Mutating a minibinder against an archaeal PadR-family protein

The target was an archaeal transcription regulator PadR N-terminal domain-containing protein, possibly just one domain of it: MFVAMFVDIEHPHEHYKPYHHHPHHKDVEPPPLPPIRGLLSLAILCLIKQKPTYGSQVYQDLKEKFGLAAPRPLIYTLLRRLEKGGLVTSTWEIPESGPARRVYRITEEGLDILKDAAVKLREIIPLIEKIIKAIEEN

The starting minibinder had 69 residues: SYDDEIGAHIEDFDQQADHLMDVLEAGKKEAAARIARDFMRRKGMSLEEFIRRLYEPNEDLGREIERLL

The predicted pose of the binder on its target:
């Protein structure tokens, strides 16, 4: 629940634009730390990069691979936003027996976003470390 | 229809809500109503409970489905 609260609070206004739909734009300064919902979206995108992924599997894989717990409705909301942003595509599979499954696959734009995110996250690490140190000091 | 076929094979509530959003975004209000009614019937879920669960993550979806039913 604590992790889900971090994920749920952030930035409703970012719904209009994925934070890096086209990372080729200029920008001489690193952007602010991505919102926590943005980190969850990046984690989901990483799962899909690794293999085509069912939406129902994302919940378990987030816990196993990233130690993240997120409500299922939020996961589907983020998957829908990723698809609308062109970072993933999906198709429905209706098996001969068992429930229908929605399969997500990463796009080239999704791969580019992950590359840019890795660079930006690496640039933020020293700032995070400095903030942690400052908090722990008397 | 294809949307109805997909809906009939969805067992999980959150997946069905996700599918209903796709159907509504395509402007297919009658299909959305049919899919919602079919899910409630298959799961033995009351209208009140179904609408409440839709509202929890997404007020707009809950409101739109409630209006159609």
């Amino acid at each position: 629940m604590f992790v889900a609260m971090f994920v749920d609070i952030e930035h409703p206004h970012e719904h209009y634009k994925p934070y890096h739909h086209h990372p080729h734009h200029k920008d001489v300064e690193p952007p602010p730390l991505p919102p926590i919902r943005g980190l969850l979206s990046l984690a989901i995108l990483c799962l899909i990069k690794q293999k085509p992924t069912y939406g129902s599997q994302v919940y378990q894989d987030l816990k196993e691979k990233f130690g993240l717990a997120a409500p299922r409705p939020l996961i589907y909301t983020l998957l829908r936003r990723l698809e609308k942003g062109g970072l993933v595509t999906s198709t429905w599979e209706i098996p001969e027996s068992g429930p229908a499954r929605r399969v997500y696959r990463i796009t080239e734009e999704g791969l580019d976003i992950l590359k840019d995110a890795a660079v930006k996250l690496r640039e933020i690490i020293p700032l995070i470390e400095k903030i942690i140190k400052a908090i722990e000091e008397n | 229809s294809y949307d109805d076929e997909i809906g009939a094979h969805i067992e999980d509530f959150d997946q069905q809500a996700d599918h209903l959003m796709d159907v509504l975004e395509a402007g297919k209000k009658e299909a959305a109503a049919r899919i919602a009614r079919d899910f409630m019937r298959r799961k033995g879920m009351s209208l009140e409970e179904f609408i409440r669960r839709l509202y929890e993550p997404n007020e707009d979806l809950g409101r739109e489905i409630e209006r159609l039913l």

The target site combined a helical patch (Arg72, Pro73, Tyr76, Arg80), strand residues (Trp92, Arg101, Arg102, Tyr104) and loop residues (Ile94, Pro99, Ala100). The binder faced it mainly with helices 1 and 2. All structures here were computed, and every statement about binding rests on a prediction of interface quality, with nothing measured.

Round 1. The helix 2 mutation p.Asp18Pro was predicted to bind worse than the start, which remained the reference. Asp18 had rested against target Tyr76, hydrogen-bonded to Arg80 and formed salt bridges with Arg80 and Arg102. The variant could not be placed reliably, plausibly because proline both removed the charge and disturbed the helix.

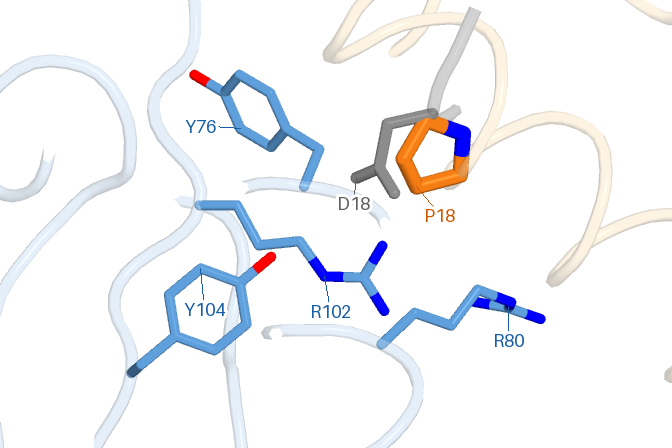
Close-up of p.Asp18Pro, with the old side chain gray, the new one orange, and target Tyr76, Arg80, Arg102 and Tyr104 blue. Only one of the repeated predictions is pictured each time, with dashes for its possible hydrogen bonds; some don't hold up in repeat predictions, and the text doesn't count them.

Round 2. Together, p.Asp22Tyr in helix 2 and p.Pro57Leu in helix 4 left predicted binding about the same and were not kept. Tyr22 exchanged a salt bridge with target Arg102 for contact with Trp92 and a hydrogen bond to the Ser90 backbone. Leu57 lost proline's contact with target Pro73. Other contacts shifted too, so gains and losses may have cancelled.

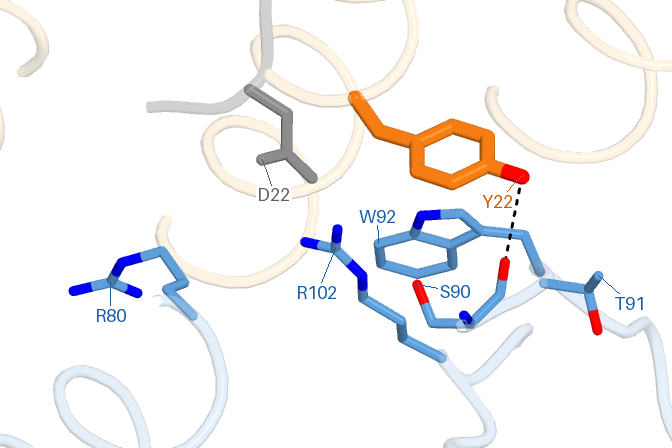
The p.Asp22Tyr mutation with target Arg80, Ser90, Trp92 and Arg102.

Round 3. The pairing of p.Glu5Ile in helix 1 with p.Asp14Tyr in helix 2 underperformed in silico and was dropped. Glu5 had lain against target Ile94, and Asp14 against Arg72, Pro73 and Tyr76. No dependable binding geometry emerged, and neither mutation could be blamed individually.

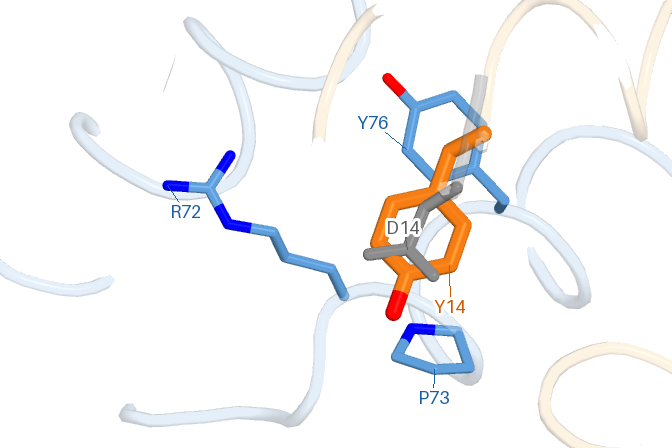
The p.Asp14Tyr mutation beside target Arg72, Pro73 and Tyr76.

Round 4. With p.Asp14Met, the modelled interaction got weaker, so the reference stood. Losing an acid beside target Arg72 may have mattered in this background, but the variant's placement was too uncertain to show what methionine did.

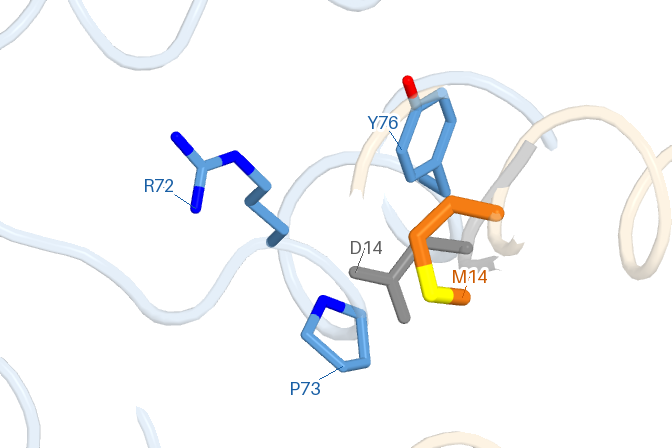
The p.Asp14Met variant laid onto the earlier pose, with target Arg72, Pro73 and Tyr76.

Round 5. In helix 1, p.Tyr2Trp was expected to make little difference and was not adopted. Tyr2 had only grazed target Trp92, whereas the larger ring reached Ile94. That hydrophobic contact apparently added little.

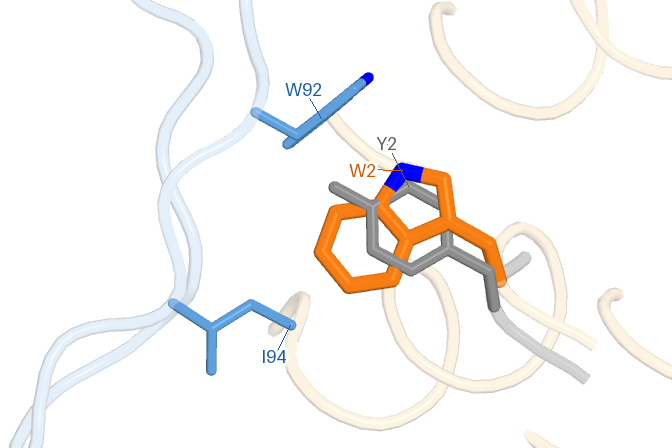
The p.Tyr2Trp mutation near target Trp92 and Ile94.

Round 6. The helix 2 mutation p.Met21Leu roughly matched the reference in silico and was set aside. Both side chains leaned on target Arg80, suggesting that either could cover the nonpolar part of the arginine.

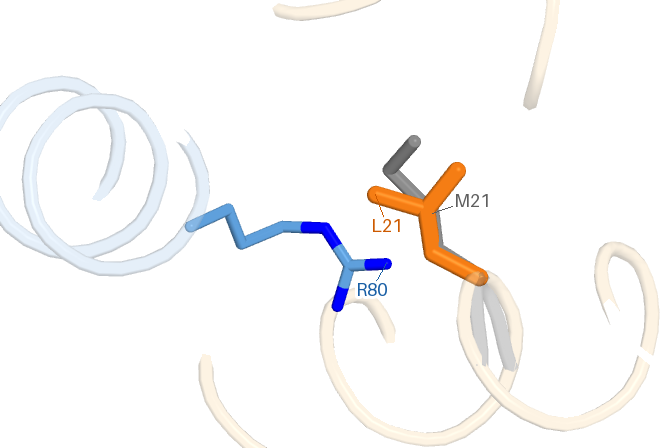
The p.Met21Leu mutation at target Arg80, with the old binder laid onto the new pose.

Round 7. In helix 2, p.Gln15Leu was predicted to bind better and became the reference. Gln15 had touched target Tyr76, and leucine kept that contact while also reaching Trp92. Its branched hydrocarbon probably fitted against these rings better than glutamine's neutral amide.

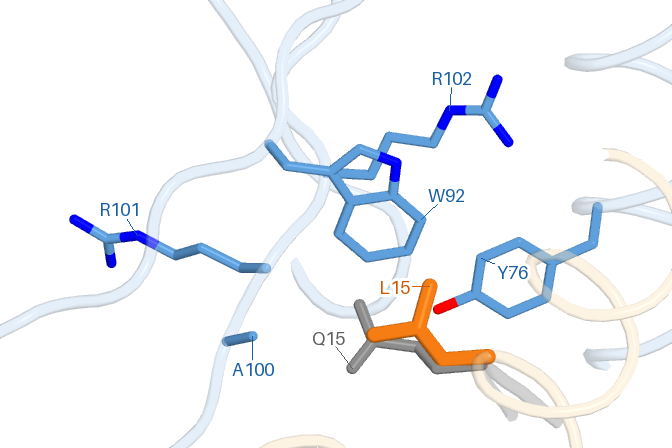
The p.Gln15Leu mutation among target Tyr76, Trp92, Arg101 and Arg102.

Round 8. Further along helix 2, p.His19Arg was expected to hurt badly and was rejected. His19 had sat against target Trp92, while the arginine variant had no trustworthy docked arrangement. A long cation may have suited this arginine-rich site less than a compact ring did.

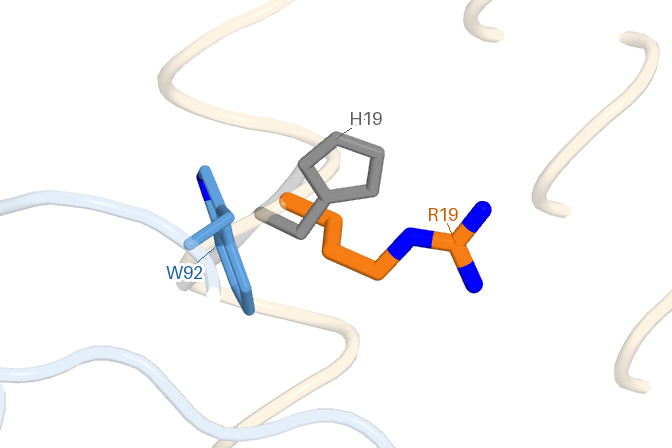
The p.His19Arg variant superimposed on the earlier pose, with target Trp92.

Round 9. With p.Pro57Phe, the modelled interaction got much stronger, and the mutation joined Leu15 in the reference. Proline had contacted only target Pro73, but phenylalanine covered Tyr76 as well, although binder Asp14 lost touch with Pro73. Broader aromatic packing was the likely gain, and removing proline may also have steadied helix 4.

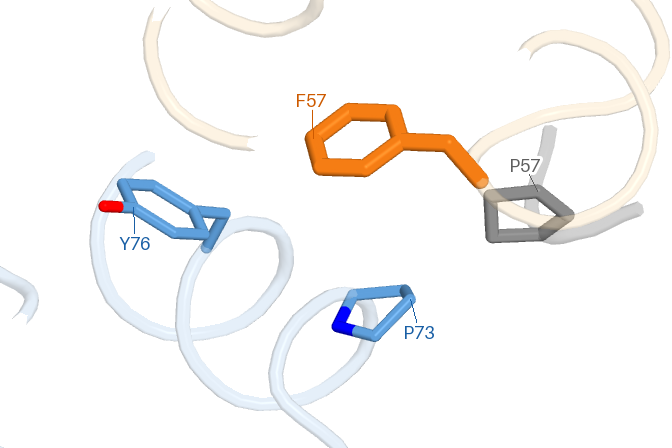
The p.Pro57Phe mutation with target Pro73 and Tyr76.

Round 10. At the same position, p.Phe57Tyr underperformed severely in silico, so phenylalanine stayed. Tyrosine still met target Pro73 and Tyr76, but the binder shifted on the target. The added hydroxyl may have been hard to accommodate, since burying one without a partner is costly.

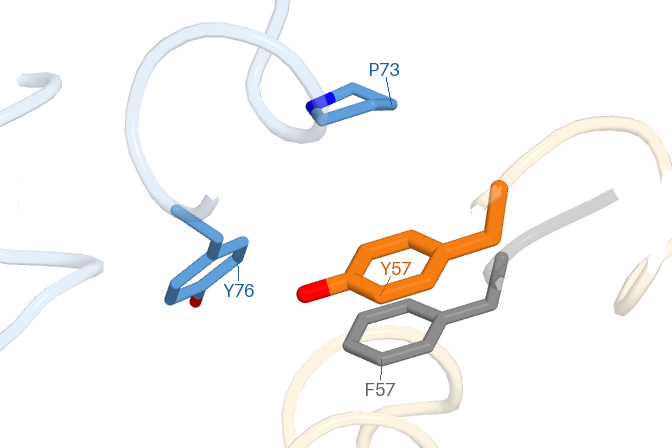
The p.Phe57Tyr mutation beside target Pro73 and Tyr76.

Round 11. The p.Met21Asp variant was predicted to bind far worse and was discarded. Aspartate kept the contact with target Arg80 and added a salt bridge to it, while binder His9 gained packing against target Ala100. However, binder Asp18 lost its hydrogen bond to Arg80. The neighbouring acids perhaps competed for that arginine, while methionine's nonpolar cover was lost.

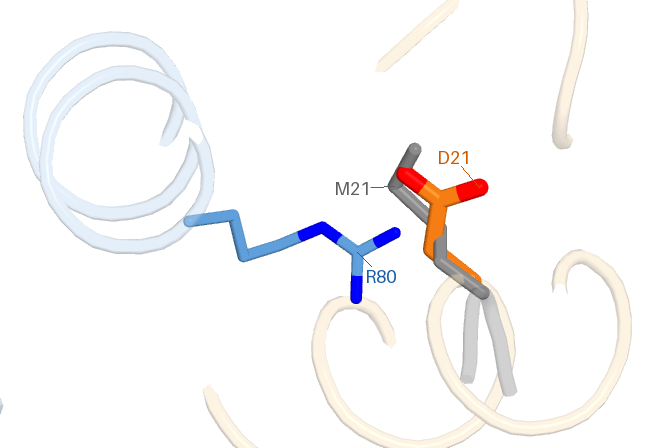
The p.Met21Asp mutation at target Arg80.

Round 12. Combining p.Leu15Phe and p.His19Tyr made the modelled interaction much weaker, and neither was kept. Leu15 and His19 had both contacted target Trp92, with Leu15 also on Tyr76. Larger rings a helical turn apart might have crowded each other, but no reliable complex was obtained and their effects were not separated.

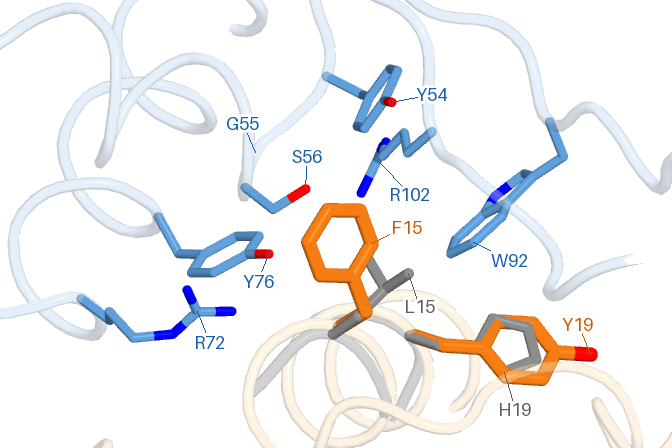
The p.Leu15Phe and p.His19Tyr variant laid onto the earlier pose, with target residues including Arg72, Tyr76, Trp92 and Arg102.

Round 13. Back in helix 1, p.Tyr2Ile was expected to hurt and was left out. Tyrosine's glancing touch on target Trp92 gave way to no persistent contact. So small a change did not fully explain the result.

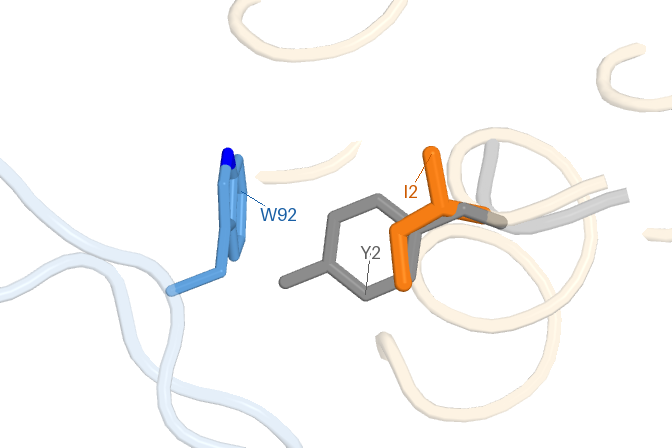
The p.Tyr2Ile mutation near target Trp92.

Round 14. The p.Asp18Met variant underperformed the reference in silico, so aspartate remained. Methionine lay against target Tyr76, Arg80 and Arg102, but the salt bridges and hydrogen bond were gone. Packing alone apparently could not replace a carboxylate beside these arginines.

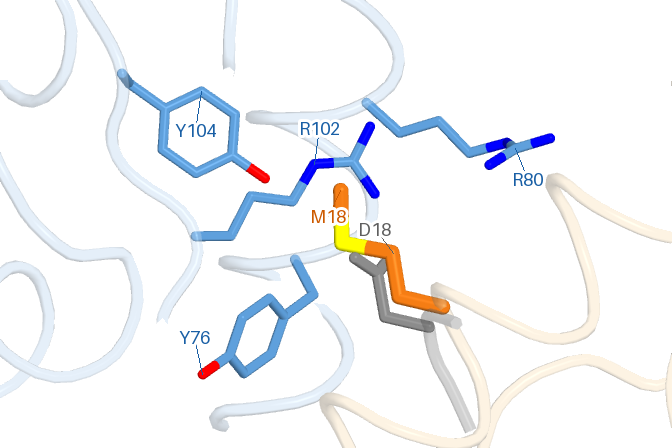
The p.Asp18Met mutation among target Tyr76, Arg80, Arg102 and Tyr104.

Round 15. In helix 1, p.His9Tyr was predicted to bind worse and was not retained. Tyrosine preserved histidine's contact with target Ile94 and its backbone-to-backbone hydrogen bond with Ala100, and added packing against Ala100. These contacts did not account for the decline.

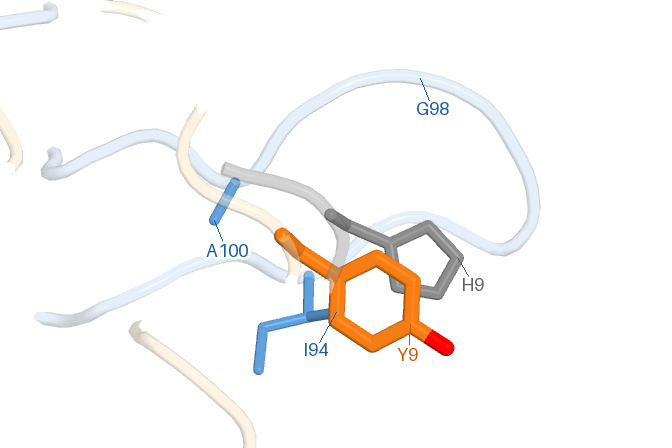
The p.His9Tyr mutation with target Ile94, Gly98 and Ala100.

Round 16. The combination of p.Tyr2Arg and p.Leu15Asp outperformed the reference in silico, and both were carried forward alongside Phe57. Where Tyr2 had brushed target Trp92, Arg2 hydrogen-bonded to its backbone. Asp15 gave up leucine's packing on target Tyr76 and Trp92 for a hydrogen bond to Tyr76 and a salt bridge with Arg101. Binder Asp22 also gained a hydrogen bond to Trp92. These polar interactions may have outweighed the lost packing, though neither mutation was tested alone.

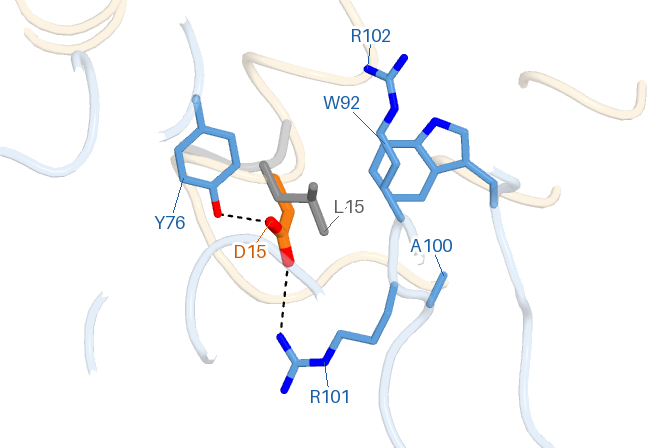
The p.Leu15Asp mutation among target Tyr76, Trp92, Arg101 and Arg102.

Round 17. On its own, p.Asp14Tyr left the modelled interaction about level, and the reference was unchanged. Tyrosine kept contact with target Arg72 and Tyr76 and added Pro73, but lost the salt bridge that Asp14 by then made with Arg72. Binder Ile6 also reached target Ile94, so packing may have offset the lost charge. The decline in round 3 could therefore have come from p.Glu5Ile or from the different background.

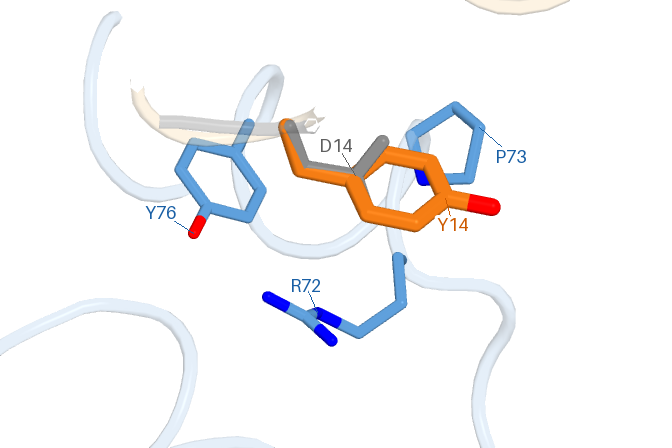
The p.Asp14Tyr mutation with target Arg72, Pro73 and Tyr76.

The best design overall was the round 16 reference, which differed from the start by p.Tyr2Arg, p.Gln15Asp and p.Pro57Phe. It was predicted to bind far better than the start, with a confidently modelled interface.

Its sequence was: SRDDEIGAHIEDFDDQADHLMDVLEAGKKEAAARIARDFMRRKGMSLEEFIRRLYEFNEDLGREIERLL

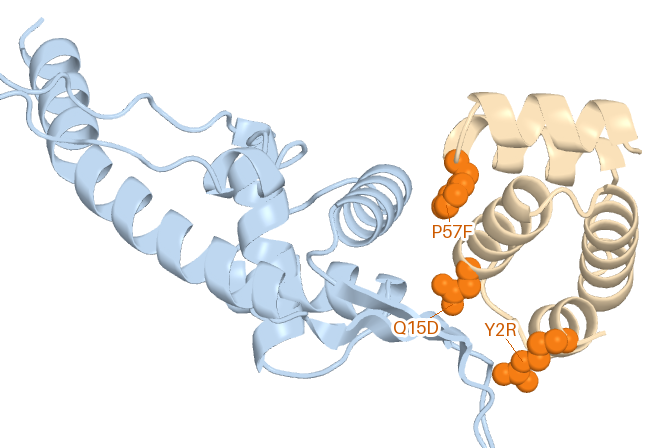
The whole final complex, with the target pale blue, the binder pale orange and side chains that differ from the start as orange spheres.

For this target, the predictions favored acids facing the arginines and well-fitted packing on the exposed rings. Binder Asp18 and Asp22 paired with target Arg80 and Arg102, Glu25 with Arg80, and Asp12 and Asp14 with Arg72. The case for an acid was clearest at position 18, while position 14 tolerated tyrosine in the final background. Position 15 could use leucine against target Tyr76 and Trp92 or, together with binder Arg2, aspartate directed at Tyr76 and Arg101.

For packing, the models favored phenylalanine at binder position 57 over target Pro73 and Tyr76, methionine or leucine at 21 against Arg80, and histidines at 9 and 19 against Ile94 and Trp92, respectively. Binder Ile6 and Ile10 also covered Trp92 but were never varied. The predictions argued against proline or methionine at 18, tyrosine at 9, isoleucine at 2 and methionine at 14. They argued most strongly against tyrosine at 57, aspartate at 21, arginine at 19, and larger rings at 15 and 19 together.